Editing a minibinder against an AraC effector-binding domain

The surface this binder covers is a patchwork of helices, strands and loops on a bacterial AraC effector-binding domain-containing protein, with aromatic and other nonpolar side chains lying among charged ones. The binder has 65 residues and three helices. All structures and outcomes here come from computation, and none has been checked by experiment.

Target sequence: MKIILIALTIESVILNMEGAHLKIEEFKDVTIAYMRRTGDYGFKNKILMENFKEHLRKENLLNSNSIILGIALDNPADTDRDKLRYDVGLIVSGEPNTALDIRKIPDGMYAVFELPHTEQDVAAFWSNIEQLVGDLTVDKAKPMIERYSADKVAKHLCEFCIPLKTD

Starting binder: SEEMKMLILLGAPYLRMVLLEERGDEFDEERFHREFDKLAKEVDGEEDDEKFAEAFRRFAAKFLQ

Predicted starting complex, target first:
Amino acid sequence: MKIILIALTIESVILNMEGAHLKIEEFKDVTIAYMRRTGDYGFKNKILMENFKEHLRKENLLNSNSIILGIALDNPADTDRDKLRYDVGLIVSGEPNTALDIRKIPDGMYAVFELPHTEQDVAAFWSNIEQLVGDLTVDKAKPMIERYSADKVAKHLCEFCIPLKTD
Amino acid sequence: SEEMKMLILLGAPYLRMVLLEERGDEFDEERFHREFDKLAKEVDGEEDDEKFAEAFRRFAAKFLQ
């Protein structure tokens, strides 16, 4: 699979990698209302997300413009499994009517990859991540973010947001 | 690179979650943990980003079809 990044301009770059599409996006002043768990990444992160969404539904915080984030705060390569932190968050503005904790997402540039949320496409994405990132420089000081919007979830799509160094 | 090692090892939990969603009770989580441990050990002494990707591809192939 060939990756066409910078040659298509900065406005929008489409990766023809069996459904993966890349955009370079600036995150600025993004605030979330969130829940956190600590422990090995995997099934319990899914449970946290399901419980979080249920909480949001009961509090009437979800609508068709809602954006939900999954955030891996720690690296399995250098953090014990029982100490890995994972956040699930709803992007909010103003003074949201919630008792949830509030925090900001690190500002900066992100490589945003859109792909079908299937075994095959997720495996292909991660199997080819070196080629997909190409010459872009990943900022290991910032977390990788999984992003879900209602319209993309309805199409069975997900987004992986990889933080980039700005020099 | 450390950045690529980070991404490769973070990729496994995301694959685990989609496997769980599509397979439910048929997903062998214990086997996944054992194979992830092998992946982490394989990449620990490695610095070549292409070899990280190859290691992940071999790991993922054990759970696809």

Each variant is made from, and compared with, the best design so far, which at first is the starting binder.

1. What does R23Y do to the interaction with the target? It is predicted to loosen it greatly. Arg23, on the binder's first helix, forms a salt bridge with the target's Glu119, which uncharged tyrosine cannot do. That loss is a plausible cause, though the variant has no reliable pose to inspect. Arginine stays.

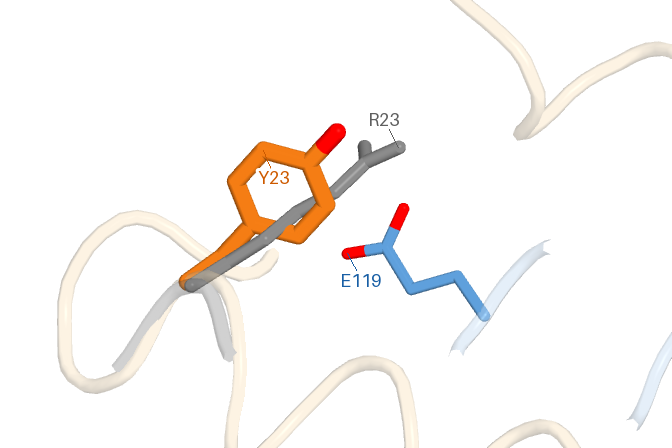
R23Y laid onto the earlier pose beside the target's Glu119, with the old side chain gray, the new one orange and target residues blue. Throughout, dashed lines are the polar contacts of just the one model drawn; a bond that most other predictions lack is treated as absent in the text.

2. Suppose someone swaps in M4Q and A53L. Is that an upgrade? No, a predicted downgrade, and neither is kept. The binder's Met4 rests against the target's Ile129 and Glu130, while the more polar glutamine keeps only Glu130. On the third helix, Leu53 presses on the target's Ser127, which alanine only grazes. Lost nonpolar contact or added bulk could be responsible.

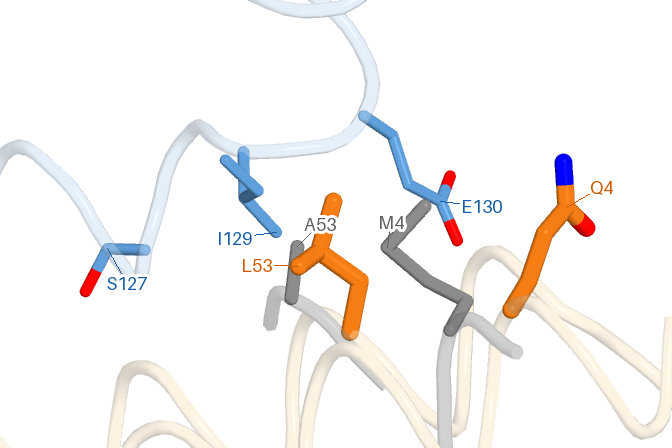
M4Q and A53L with the target's Ser127, Ile129 and Glu130.

3. Do K5L and V18P help, hurt or make no difference? They hurt predicted binding and are dropped. Binder position 5 has no lasting target contact either way, and Pro18 touches the same target residues as valine: His117, Thr118, Glu119 and Val122. The contacts say little here, but proline lacks the backbone hydrogen a helix needs and may strain the first helix.

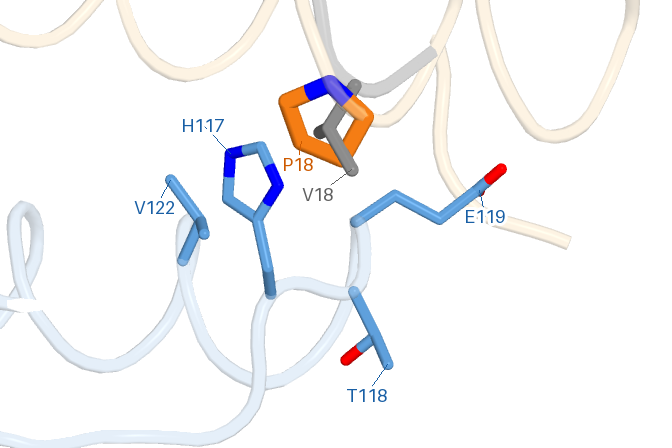
V18P with the target's His117, Thr118, Glu119 and Val122.

4. Do P13K and H33K damage the interface? Yes, predicted binding suffers badly, and the pair is discarded. The binder's Pro13 lies against the target's Tyr41, and His33, on the second helix, skims the target's Asp40 and Arg81. Lysine could be unwelcome in the nonpolar contact or near the arginine, but no dependable pose emerges to show which.

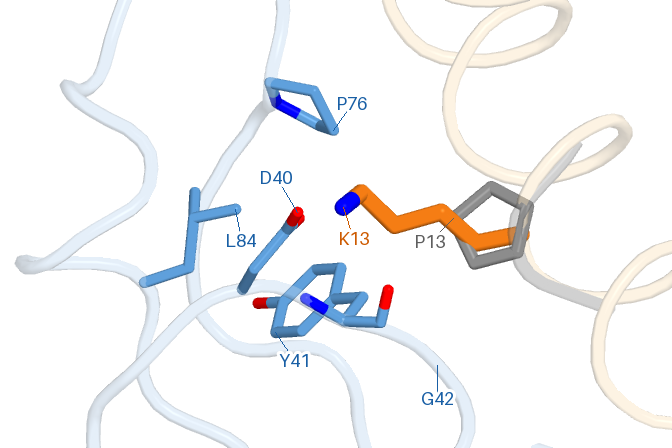
P13K laid onto the earlier pose, near the target's Tyr41, Gly42 and Pro76.

5. Gain, loss or no change from H33N? A predicted gain, making this the best design so far. The smaller asparagine gives up histidine's faint contact with the target's Asp40 and Arg81. Elsewhere, the binder's Glu2 meets the target's Lys140, and its Glu22 meets Thr118. The binder may settle better, although position 33 itself offers no new contact to explain the gain.

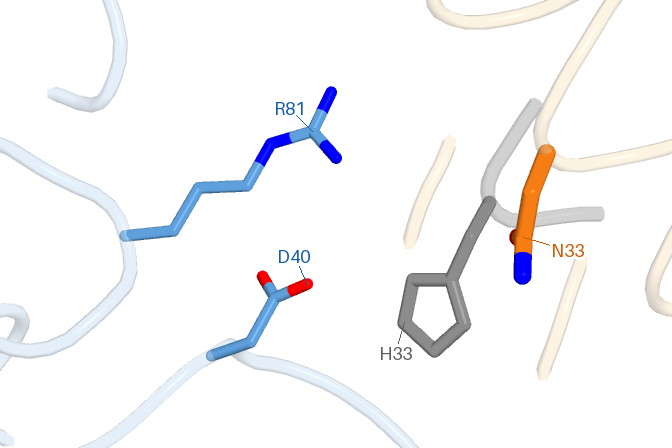
H33N with the target's Asp40 and Arg81.

6. How do E3S and L7P affect the interaction? They loosen it in the prediction and are left behind. The binder's Leu7 nestles against the target's Trp126, Ile129 and Ile162, whereas proline touches Lys140 and Met144 instead. Ser3 trades glutamate's packing on the target's Val138 and Lys140 for a backbone hydrogen bond to Lys140. Leaving the nonpolar patch and disturbing the helix are both likely costs.

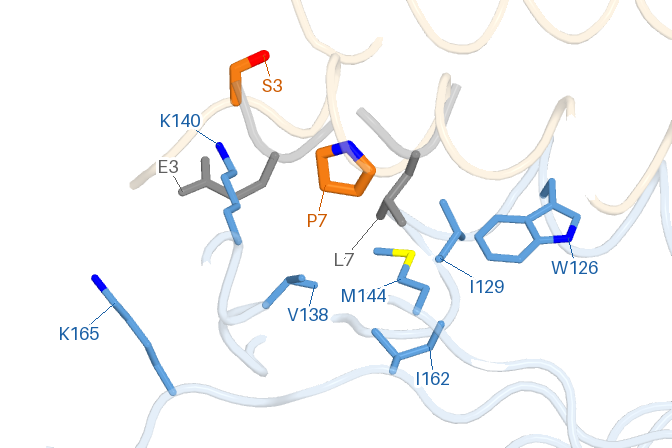
L7P and E3S with target residues including Trp126, Ile129, Lys140 and Met144.

7. Would Q65A be an upgrade? No, more of a wash for predicted binding. The binder's last residue sits in a loop and has no persistent target contact as glutamine or alanine, so there seems little to gain or lose. Gln65 remains.

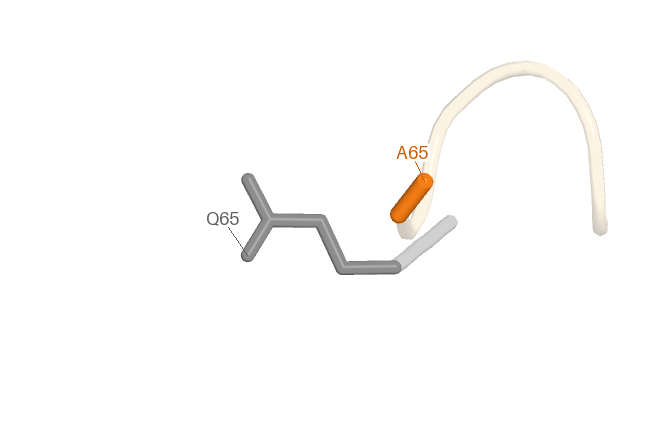
Q65A, with no target residue close enough to be drawn.

8. Are L10F and L64E helpful, harmful or neutral? Very harmful to predicted binding, so both leucines stay. The binder's Leu10 fits against the target's Tyr41 and Pro76, and Leu64, near the binder's end, touches the target's Ala123. A larger ring may crowd the first site, and glutamate brings charge to the second. With no trustworthy pose, both ideas remain guesses.

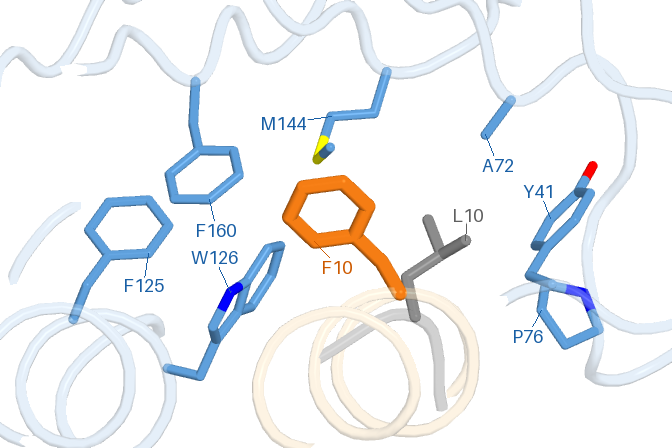
L10F laid onto the earlier pose, among target residues including Tyr41, Pro76 and Trp126.

9. Does the interface suffer from P13I and E22Q? No, predicted binding benefits, and this becomes the best design so far. The binder's Ile13 keeps the contact with the target's Tyr41 and adds Pro76. Gln22 still touches the target's Glu119, losing a hydrogen bond to its backbone but also the closeness of two negative charges. The binder's Tyr14 gains a hydrogen bond to the backbone of the target's Ala72. Better packing and less repulsion could each contribute.

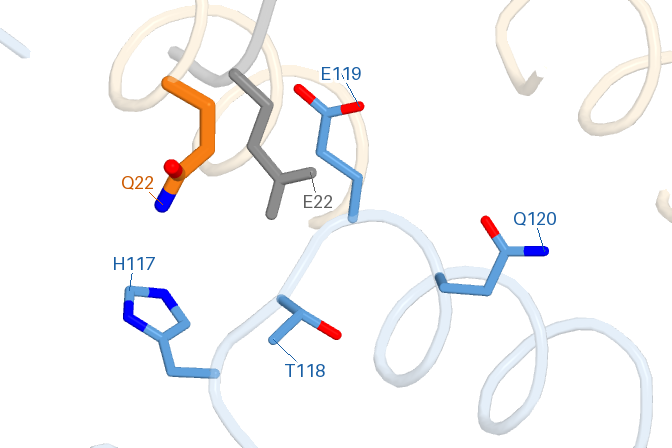
E22Q with the target's His117, Thr118, Glu119 and Gln120.

10. Gain, loss or no change from E2R and E3D? A predicted loss, so neither carries forward. Both new binder residues form salt bridges, Arg2 with the target's Asp78 and Asp3 with its Lys140. However, the shorter aspartate loses Glu3's packing against the target's Val138 and Lys140. Exposed charge pairs compete with water and may not repay that loss.

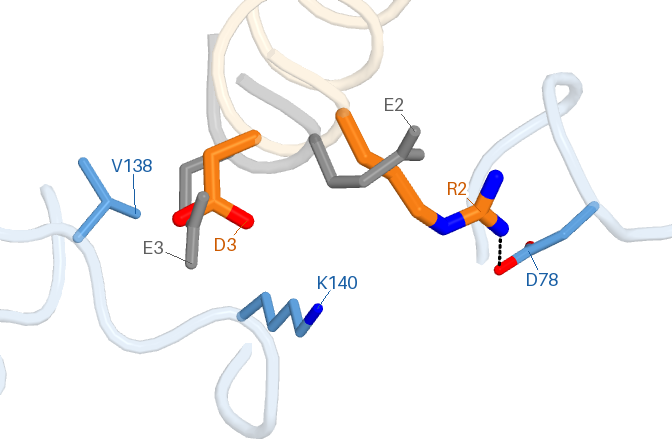
E3D and E2R with the target's Asp78, Val138 and Lys140.

11. What do L7F and Q22F do to the interaction? Nothing notable; it is predicted to hold, and the pair is not adopted. The binder's Phe7 retains leucine's contacts with the target's Trp126, Ile129, Val138 and Ile162, losing Met144. Phe22 spreads from the target's Glu119 onto His117 and Thr118. Both rings seem to fit, unless a gain at one hides a loss at the other.

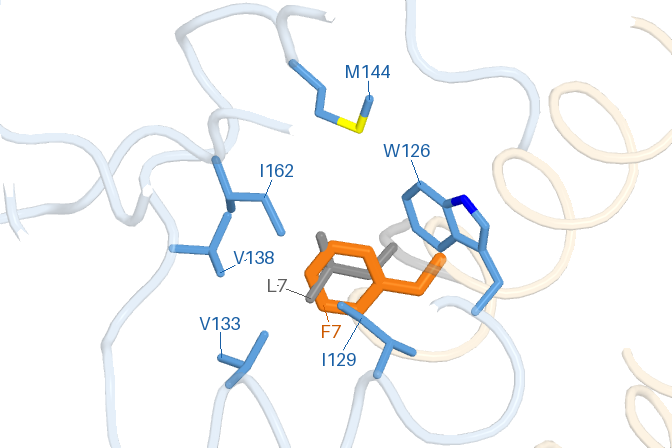
L7F with target residues including Trp126, Ile129, Val138 and Ile162.

12. Suppose M17Q goes in. Does binding improve? No, the prediction is about even, and methionine stays. The binder's Met17 leans on the target's Asn45 and Lys46, while glutamine hydrogen-bonds to the target's Glu146. Meanwhile the binder's Tyr14 loses its bond to the target's Ala72, so the changes may cancel.

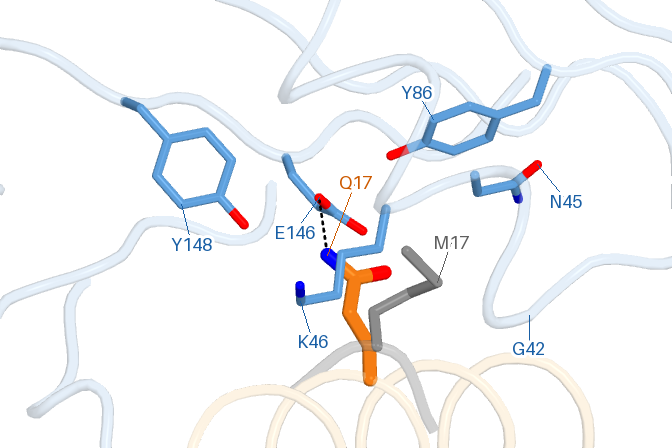
M17Q with target residues including Asn45, Lys46 and Glu146.

13. Does F36Y help, hurt or leave things level? Predicted binding stays level, and Phe36 is retained. With a hydroxyl added, this ring on the binder's second helix exchanges contact with the target's Pro76 for contact with Arg81. Either aromatic residue appears acceptable here.

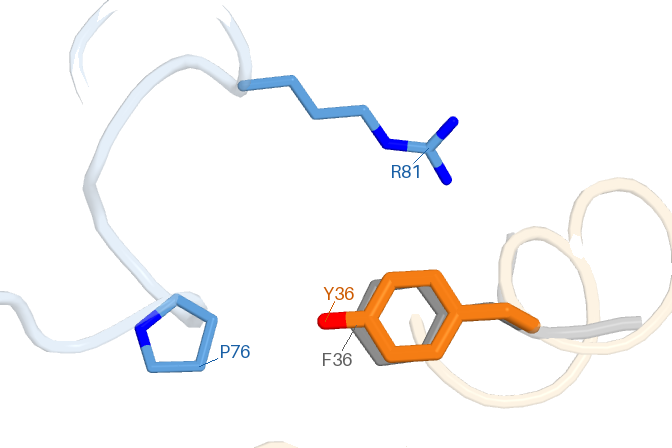
F36Y with the target's Pro76 and Arg81.

14. Does L64A damage the interface? No, binding is expected to hold, though the edit is not kept. Alanine gives up the binder's contacts from Leu64 to the target's Glu119 and Ala123, so this packing seems dispensable. That leaves open whether the charge of L64E or the ring of L10F did the earlier harm.

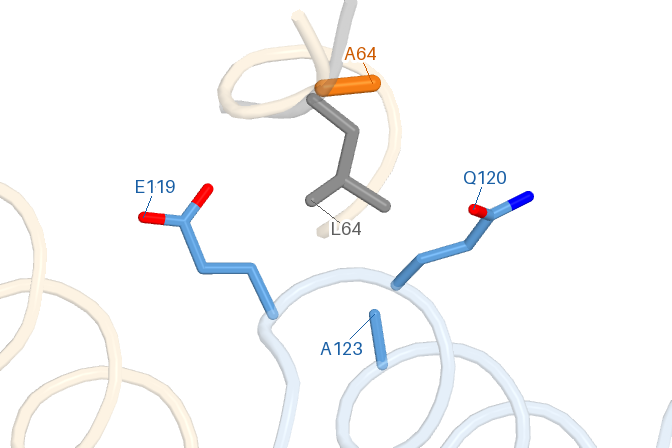
L64A with the target's Glu119, Gln120 and Ala123.

15. Gain, loss or no change from E2D and L7Q? A large predicted loss, with no convincing pose, and both are rejected. The binder's Glu2 only brushes the target's Lys140, but Leu7 sits among the target's Trp126, Ile129, Val138, Met144 and Ile162. A polar amide in that oily patch is the likelier culprit, though it is not tested alone.

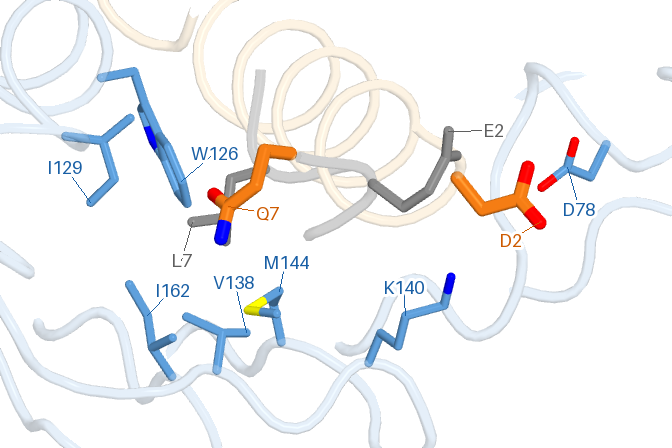
L7Q and E2D laid onto the earlier pose, with target residues including Trp126, Ile129, Lys140 and Ile162.

16. What happens to the interaction with G45E and A53S? It is predicted to tighten, giving a new best design so far. Binder position 45 stays clear of the target, and Ser53, like alanine, just grazes the target's Ser127 and Glu130, so direct contacts do not explain the gain. Replacing flexible glycine may steady the second helix, and a like-charge encounter between the binder's Asp49 and the target's Glu130 also disappears.

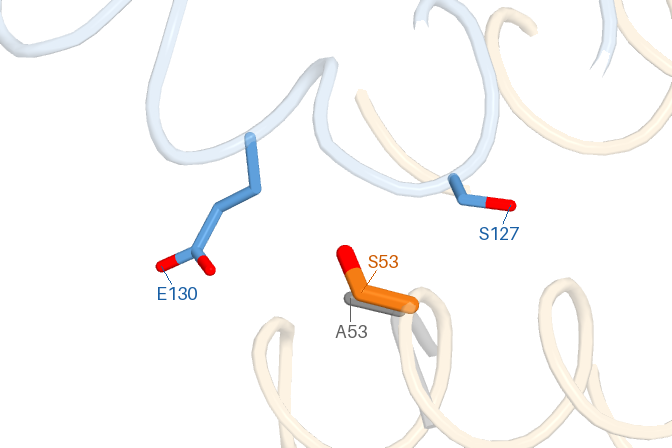
A53S with the target's Ser127 and Glu130.

17. Would swapping in Q22A and R23Y be an upgrade? No, a predicted downgrade, and both are set aside. The binder's Ala22 hardly reaches the target's Glu119, and Tyr23 replaces the salt bridge to it with a hydrogen bond. Together with R23Y on its own, this suggests that a neutral hydroxyl is a poor substitute for arginine's charge.

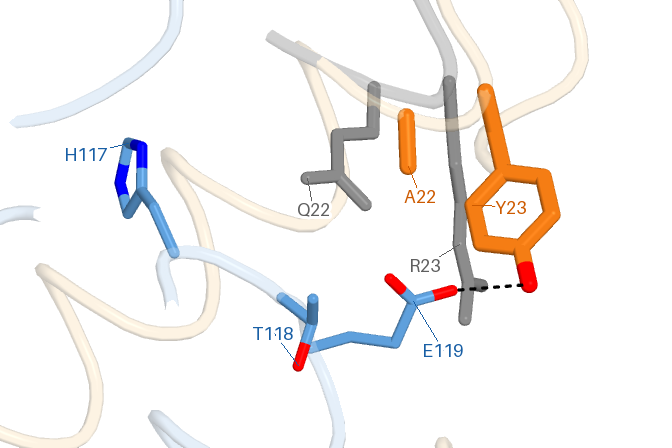
Q22A and R23Y with the target's His117, Thr118 and Glu119.

18. Do E2Y and Q22S help, hurt or neither? They hurt in the prediction and are not kept. The binder's Tyr2 hydrogen-bonds to the target's Asn75 and Asp78, and Ser22 to its Glu119. Yet the binder's Met6 leaves the target's Lys140, and Tyr14 loses its hold on Ala72. Similar losses at Tyr14 occur in neutral variants, so the contacts give no clear explanation.

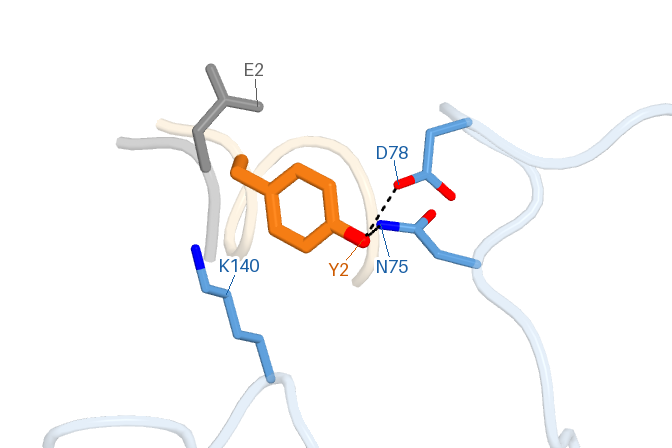
E2Y with the target's Asn75, Asp78 and Lys140.

19. Do D37W and F56Q harm the interface? Yes, predicted binding suffers greatly, and neither is adopted. The binder's Trp37 lies against the target's Pro76 and Arg81 but forfeits aspartate's salt bridge to Arg81. Gln56 still touches the target's Trp126 and Ser127, without phenylalanine's broad nonpolar face. Either loss could account for the drop.

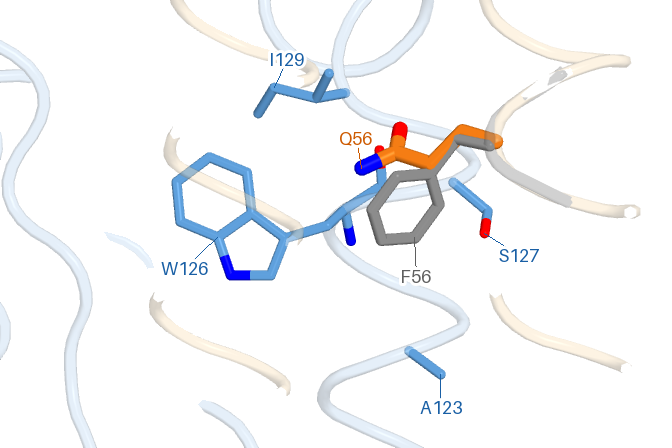
F56Q with the target's Ala123, Trp126, Ser127 and Ile129.

The best design overall comes from variant 16 and carries P13I, E22Q, H33N, G45E and A53S. Its modelled interface is confident, and it is predicted to bind far better than the starting binder.

Final binder: SEEMKMLILLGAIYLRMVLLEQRGDEFDEERFNREFDKLAKEVDEEEDDEKFSEAFRRFAAKFLQ

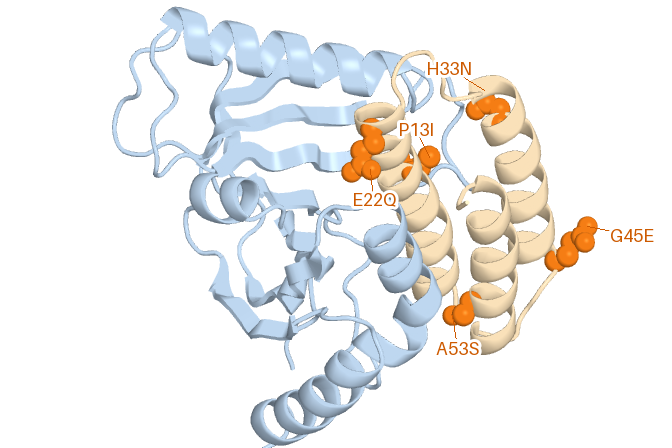
The whole final complex, with the target pale blue, the binder pale orange and side chains that differ from the start as orange spheres.

So what does this target want? The predictions favor a first helix that presents nonpolar side chains: leucine or phenylalanine at binder position 7 against the target's Trp126 and Ile162, leucine at 10, isoleucine at 13 against its Tyr41, and valine at 18 against its Val122. The binder's Tyr14, never edited, lies among the target's Trp126, Met144 and Phe160 and bonds to nearby backbone, while Phe56 on the third helix also covers Trp126.

Around that core, they favor the binder's Arg23 opposite the target's Glu119, with an uncharged neighbor at 22, and probably Asp37 opposite the target's Arg81. Asparagine is preferred to histidine at binder position 33, and Glu45 with Ser53 helps as a pair, while 17, 36, 64 and 65 tolerate the single edits tried.

The things to avoid, inferred mostly from paired edits, are new prolines in the first helix, polar side chains in the nonpolar contacts at 7 and 56, and giving up either salt bridge. Extra polar contacts at the binder's N-terminal tip bring no predicted benefit in the combinations tried.